The target is a DUF3768 domain-containing protein from Rhodobacterales.

Target sequence: MTVNALSEPVKLTATMSPLQKNRTLNDHFRKTAKGGIVSISWGIHMLGRAEADTIMKKLGGAEGDSSCDAGSEHDSGEITVNSRRIYWEINYYNKAFDDMSLDSTNPDQTTRFMTLLLDSEL

Starting nanobody, numbered sequentially along the chain: EVQLVESGGGLVQAGGSLRLFCAASGFRVHIFMMAWLRQAPGKRREWVALIRSSGTTRYADSVKDRFTISRDNAKNTVSLQMNSLKPEDTAIYFCARYTPSGELLWGQGTQVTVSS

Backbone model:
Amino acid sequence: MTVNALSEPVKLTATMSPLQKNRTLNDHFRKTAKGGIVSISWGIHMLGRAEADTIMKKLGGAEGDSSCDAGSEHDSGEITVNSRRIYWEINYYNKAFDDMSLDSTNPDQTTRFMTLLLDSEL
Amino acid sequence: EVQLVESGGGLVQAGGSLRLFCAASGFRVHIFMMAWLRQAPGKRREWVALIRSSGTTRYADSVKDRFTISRDNAKNTVSLQMNSLKPEDTAIYFCARYTPSGELLWGQGTQVTVSS
Repeated sequence: MTVNALSEPVKLTATMSPLQKNRTLNDHFRKTAKGGIVSISWGIHMLGRAEADTIMKKLGGAEGDSSCDAGSEHDSGEITVNSRRIYWEINYYNKAFDDMSLDSTNPDQTTRFMTLLLDSEL
Repeated sequence: EVQLVESGGGLVQAGGSLRLFCAASGFRVHIFMMAWLRQAPGKRREWVALIRSSGTTRYADSVKDRFTISRDNAKNTVSLQMNSLKPEDTAIYFCARYTPSGELLWGQGTQVTVSS
């Protein structure tokens, strides 16, 4: 059981807009790799465990923060790690993983799914 | 069974327009990131346009402002509107679905030939 599911600082309030709620959930997920499923492409996997770990660490840090468009719900971006451009995005699936979530702001109905790809894999 | 079938290709003069269509079966197009790729004879396959499950889009620099990707969730199709076509756009165009592992699934392609 992850600390993020029980007591972490992810707080959703009634006054938040849907955009603010999604941004909060997406930022937490990107920074911690918790609260969703992370899928790393075959090309990133083949770089080796150490490089993949570095990519995930950079994505959760300042490089990932700056890769998000201002005013967005922070659901996608691009970072550069060791001269490689990494595209990332978060999608909102339902718990059955057979359609999009009907309410992405509700973690009980939503599986967040983050995909990382090398730019060359686009 | 999962399938992607491209159509709408053909011969067109430079400056002309074409609209390509991709019919998907076995999955719903709005769930996955979808893309158009192209491959000219003797060249590497390159991406052209993509549309995320959210509906946001991205284009290769060589086609930006000339091409538009869209999808119709009710018909389960993805389309590529191509305007101001140039001879260098001549290629086989493939509709593609990205998998969660980052691999591509694509169809047989549709030929676009732009005469000068």

Every structure and every effect on binding described here comes from computation, not from experiment.

Step 1. The starting binder has no reliable modelled pose, so its CDR2 residue R52 has no known partners. Imagine a version that differs only by R52Y: how would its affinity compare?

Prediction: Lower affinity, so the start remains the working design. The variant cannot be placed reliably either, and no contacts explain the loss.

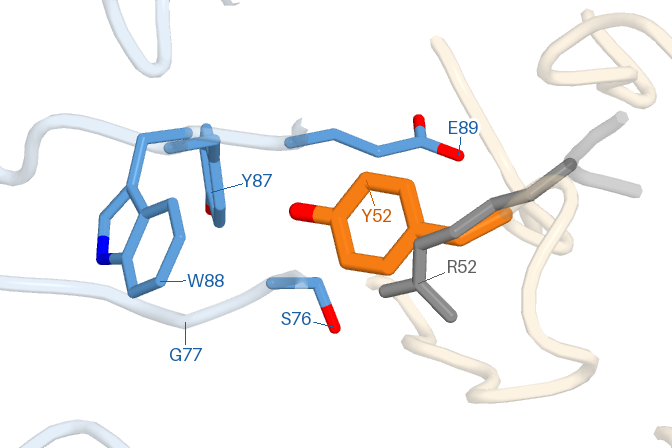
R52Y near target Y87 and E89, with the old side chain gray, the new one orange and target residues blue. Each close-up shows one of several predicted models, with close polar atoms joined by dashes; the description keeps to bonds found in a majority of the models.

Step 2. Y98, in the binder's CDR3, likewise has no assignable contacts. What is the verdict on Y98H?

Prediction: Favourable, and the substitution is kept. A credible pose emerges, with H98 resting against target L122. The smaller ring may fit where tyrosine could not.

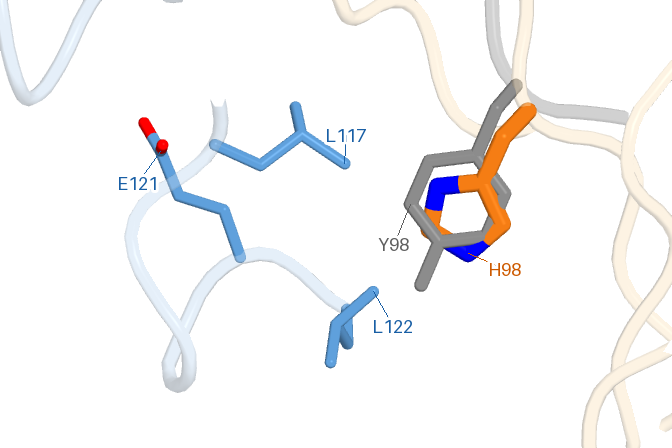
Y98H beside target L117, E121 and L122.

Step 3. In CDR1, binder I31 lies against target D99 and makes a backbone hydrogen bond to target Y93. What happens to binding with I31K?

Prediction: Binding decreases sharply, and no dependable pose remains. Despite the nearby acid, this spot probably suits a compact nonpolar group better than a long, charged one.

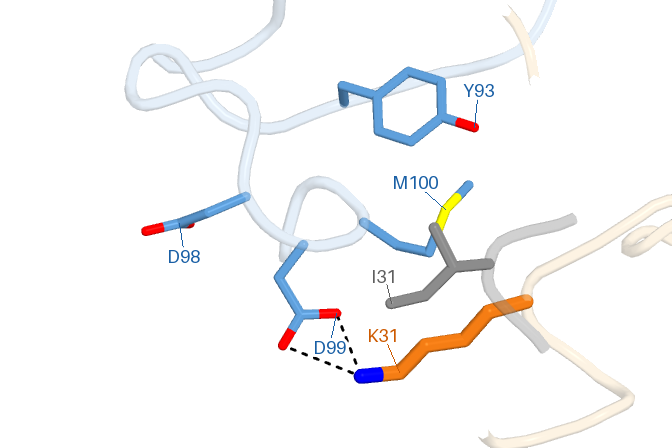
I31K with target Y93, D98, D99 and M100.

Step 4. Besides I31, the binder reaches target D99 through a hydrogen bond from H30, while S54 in CDR2 grazes target D75. If the working design acquired H30N/I31P/S54Q, which way would binding move?

Prediction: Downward. The pose shifts, and N30 finds no lasting partner. P31 keeps isoleucine's contacts and adds target M100, while Q54 brushes target Y87 and E89. Binder F27 and R28 gain contacts around target D98 and D99, but binder M33, W47 and R52 lose ones with target Y87, L122 and D75, respectively. That trade may be the cost, though no single substitution can be blamed.

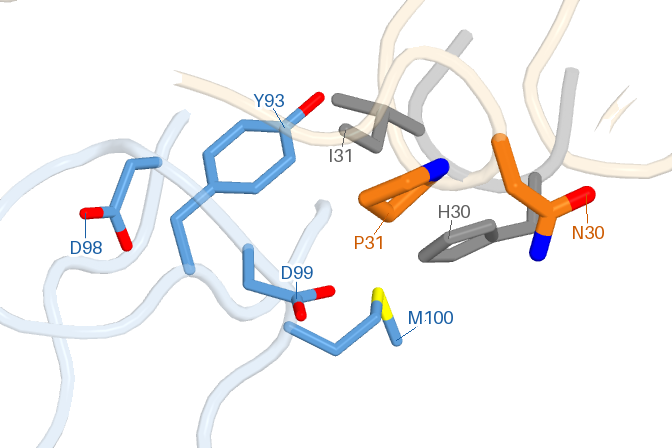
H30N and I31P near target Y93, D98, D99 and M100.

Step 5. Binder I31 still touches target Y93 and D99. Is I31F likely to be harmful to binding?

Prediction: Yes, very harmful, and the pose becomes uncertain. Nonpolar character alone seems insufficient. Lysine and phenylalanine both unsettle the complex whereas proline keeps the local contacts, which suggests a size limit.

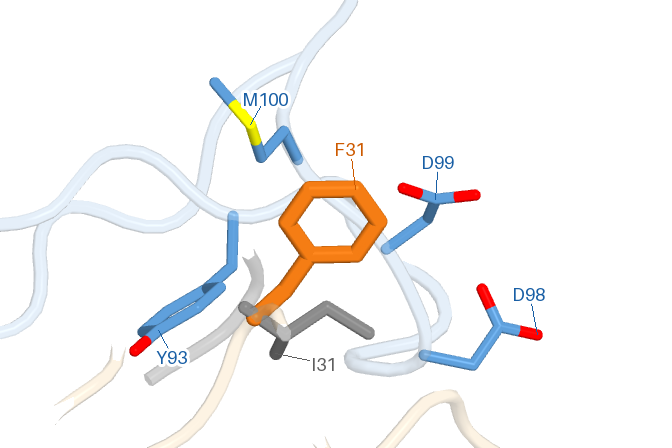
I31F with target Y93, D99 and M100.

Step 6. Binder V29, in CDR1, makes no persistent contact with the target. True or false: V29F strengthens binding.

Prediction: True, and V29F joins the working design. F29 has no steady partner either. Binder I31 even loses its bond to target Y93, and binder S53 loses contact with target N91 and M100. The contacts do not explain the gain, though the ring might support the loop from within.

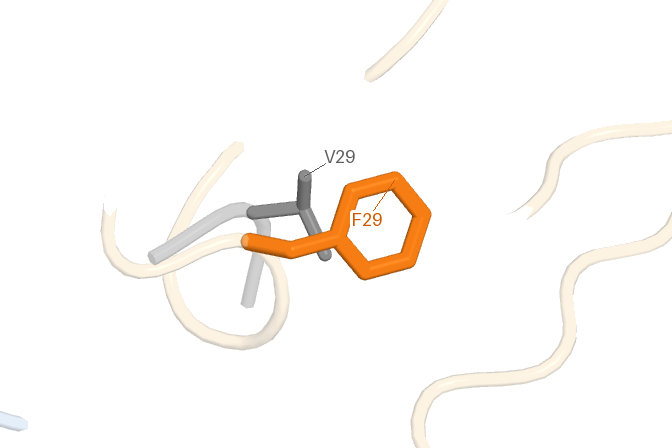
V29F, with no target residue close enough to be drawn.

Step 7. G102, in the binder's CDR3, only skims target L117. How would a version carrying G102K compare in affinity?

Prediction: Much lower affinity, with no trustworthy pose. The loop may need glycine's small size or backbone freedom here.

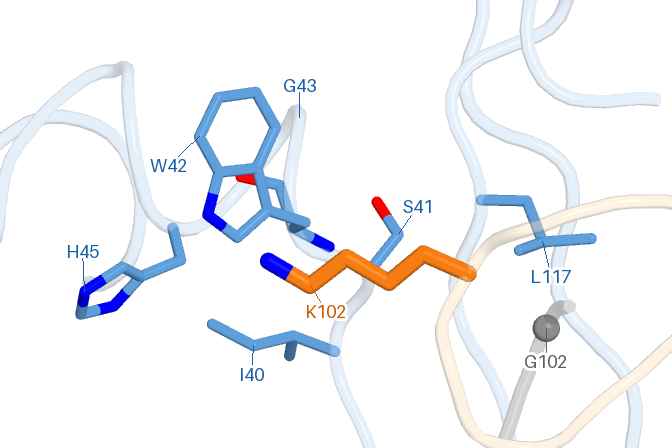
G102K laid onto the earlier design's pose, near target S41, W42 and L117.

Step 8. Binder R52 now forms salt bridges with target D75 and E89, hydrogen bonds to target N91 and the backbones of D75 and I90, and leans on D75 and S76. What is the verdict on R52P?

Prediction: Strongly unfavourable, and the binder can no longer be placed with confidence. Proline has neither the charge nor the hydrogen bond donors that this acidic patch appears to need.

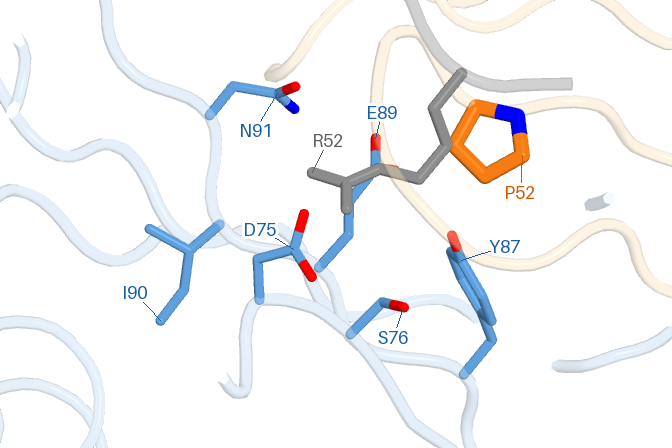
R52P facing target D75, E89, I90 and N91.

Step 9. Binder R28, in CDR1, packs and forms a salt bridge with target D99, and hydrogen bonds to the backbone of target D98. Binder L50, in CDR2, meets target L122, and S101, in CDR3, grazes target S39. What happens to binding with R28K/L50F/S101L?

Prediction: Binding increases, and all three are carried forward. K28 retains the salt bridge and hydrogen bond, F50 touches target Y87 as well as L122, and L101 lightly meets target S39 and F113. Added nonpolar contact with the charge preserved could explain the gain, but this step cannot apportion the credit.

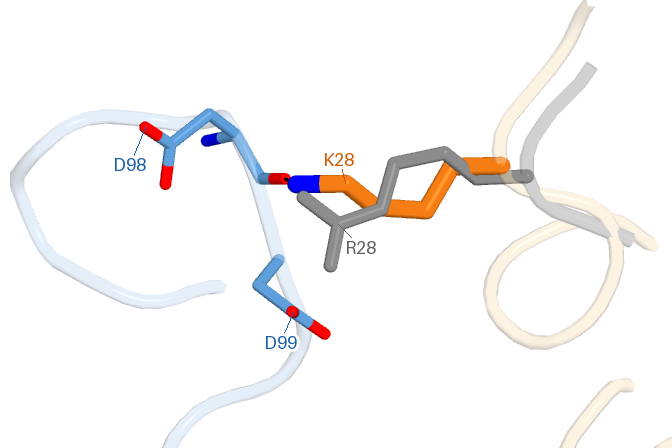
R28K beside target D98 and D99.

Step 10. Binder K28 now holds target D99 and the D98 backbone. Suppose the working design acquires K28T: which way does binding move?

Prediction: Steeply downward. T28 has no stable contact, and the pose shifts. Binder H30 and I31 release target D99, and W47 loses its hydrogen bond to target D119. New packing on target E73, D75 and M100 apparently cannot compensate. Threonine, short and neutral, probably cannot anchor the loop.

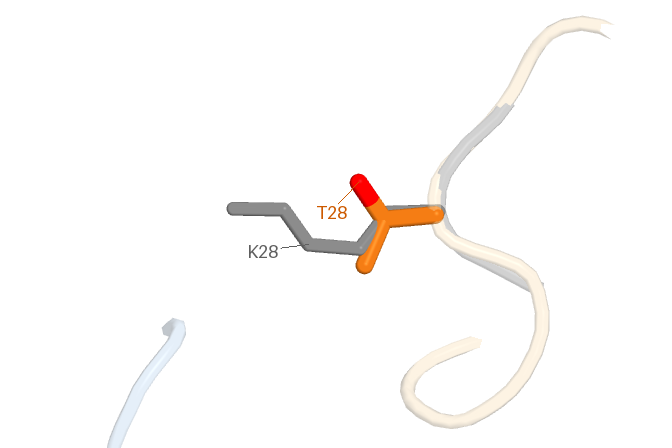
K28T with the old binder laid onto the new pose, where no target residue is close enough to be drawn.

Step 11. In the binder's CDR3, H98 rests on target L122, and G102 skims target T115 and L117. Binder P100 sits against target Y93 and F113, with a backbone hydrogen bond to T115. Is H98R/P100K/G102R likely to be harmful?

Prediction: Yes, severely, despite many new contacts. R98 moves to target L117. K100 keeps target Y93 and gains F97, but loses F113 and T115. R102 hydrogen bonds to target S39 and the I40 backbone and packs along I40, S41, T115 and L117. Binder R58 also gains a salt bridge to target E78. Burying three positive side chains against a largely uncharged surface may cost more than these contacts return, though their separate effects are unknown.

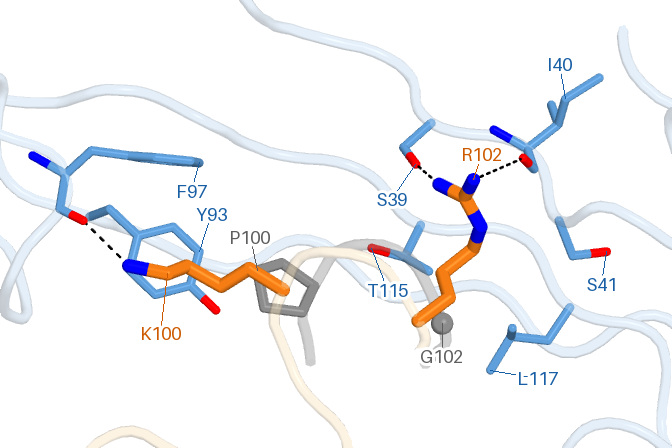
P100K and G102R among target S39, Y93, F97, T115 and L117.

Step 12. Binder R52 pairs with target D75 and E89, while L101 and G102 lightly touch target S39, F113, T115 and L117. True or false: R52Q/L101R/G102S strengthens binding.

Prediction: False; binding gets far weaker, and no convincing pose survives. Glutamine cannot form arginine's salt bridges, a plausible cause, but either CDR3 substitution could contribute.

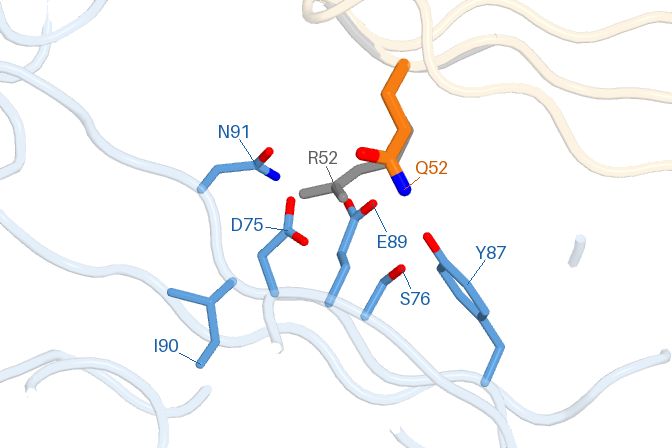
R52Q laid onto the earlier design's pose, near target D75, E89 and N91.

Step 13. Binder K28 still engages target D98 and D99. Imagine changing only this residue, with K28P: how would affinity compare?

Prediction: Far lower. P28 keeps no regular contact with the target. Arginine and lysine both reach D99, while threonine and proline do not, pointing to a need for length and positive charge.

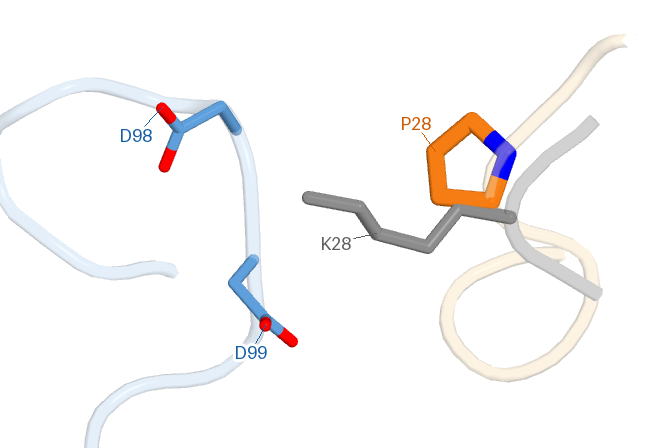
K28P near target D98 and D99.

Step 14. Binder P100 nestles against target Y93 and F113 and bonds through its backbone to T115. What is the verdict on P100G?

Prediction: Very unfavourable. G100 keeps the T115 bond and adds one to target S39, but the aromatic packing disappears, as does binder R58's contact with target G77. Proline likely supplies both a snug nonpolar surface and loop stiffness.

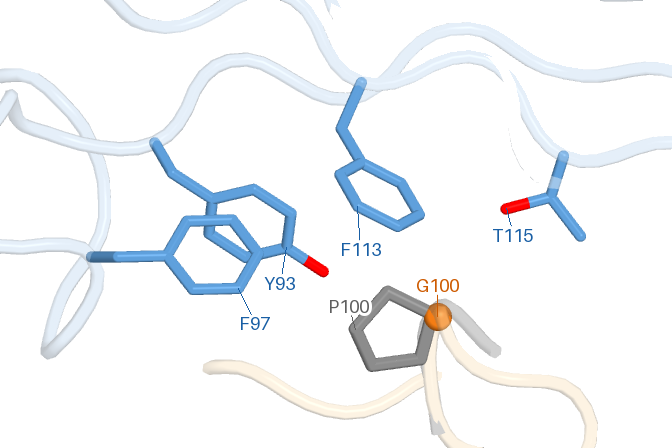
P100G with target Y93, F97, F113 and T115.

Step 15. Binder F50 lies against target Y87 and L122. What happens to binding with the reversal F50L?

Prediction: Binding stays about the same, and the working design keeps F50. L50 retains target L122 but loses Y87, while binder M33 gains contact with target E89. Either hydrophobic residue seems adequate, so the gain in step 9 probably owes more to R28K, S101L or both.

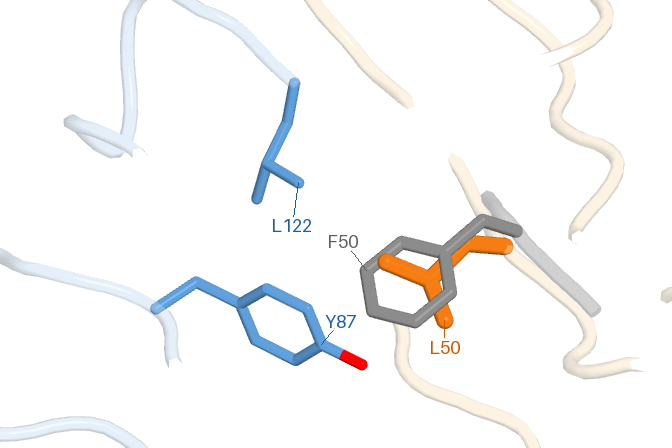
F50L beside target Y87 and L122.

Step 16. Binder R52 bridges target D75 and E89 and hydrogen bonds to N91 and the I90 backbone. With R52A, which direction would binding move?

Prediction: Far downward, with no reliable pose. Alanine removes the charged group without proline's backbone constraint, so the arginine side chain itself appears to matter.

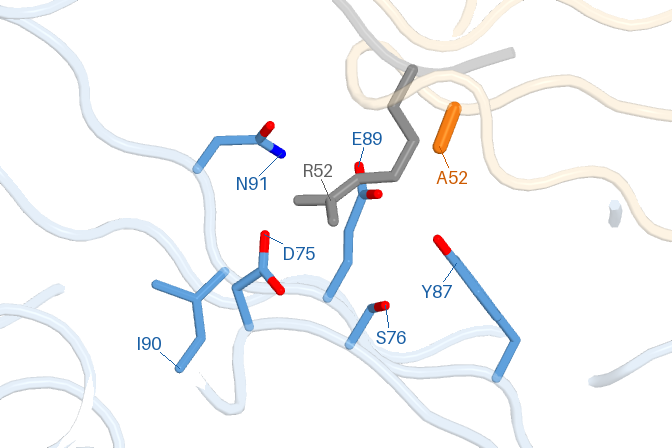
R52A facing target D75, E89, I90 and N91.

The best design comes from step 9 and carries R28K/V29F/L50F/Y98H/S101L. It has a confidently modelled interface and is predicted to bind far better than the start.

Final sequence: EVQLVESGGGLVQAGGSLRLFCAASGFKFHIFMMAWLRQAPGKRREWVAFIRSSGTTRYADSVKDRFTISRDNAKNTVSLQMNSLKPEDTAIYFCARHTPLGELLWGQGTQVTVSS

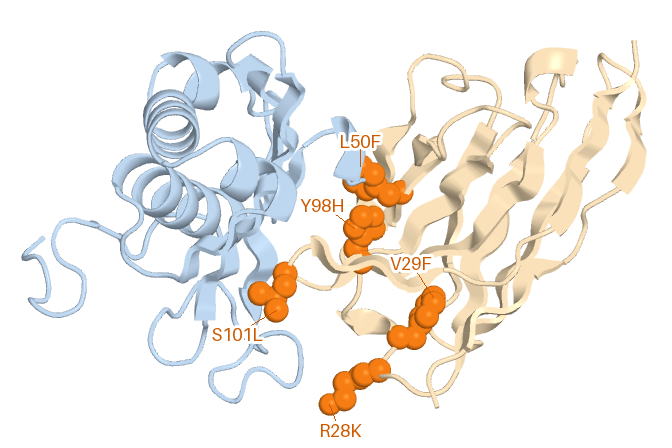
The final complex, with the target pale blue, the binder pale orange and side chains that differ from the start as orange spheres.

Against this target, the predictions favor two positively charged anchors on the binder: arginine at 52 for target D75, E89, I90 and N91, and lysine or arginine at 28 for target D98 and D99. Binder H30 and a compact I31 complete the contact with D99.

They also favor close packing elsewhere. Binder P100 meets target Y93 and F113, while H98, framework W47 and phenylalanine or leucine at 50 gather around target L122. Binder M33 and R58 rest on target Y87, though neither is tested by substitution. Phenylalanine is preferred at binder position 29 despite having no steady contact.

The predictions argue against neutralizing either anchor, enlarging binder residue 31, replacing P100 or G102, or loading CDR3 with positive charge. Extra contacts alone do not make a design better in these models.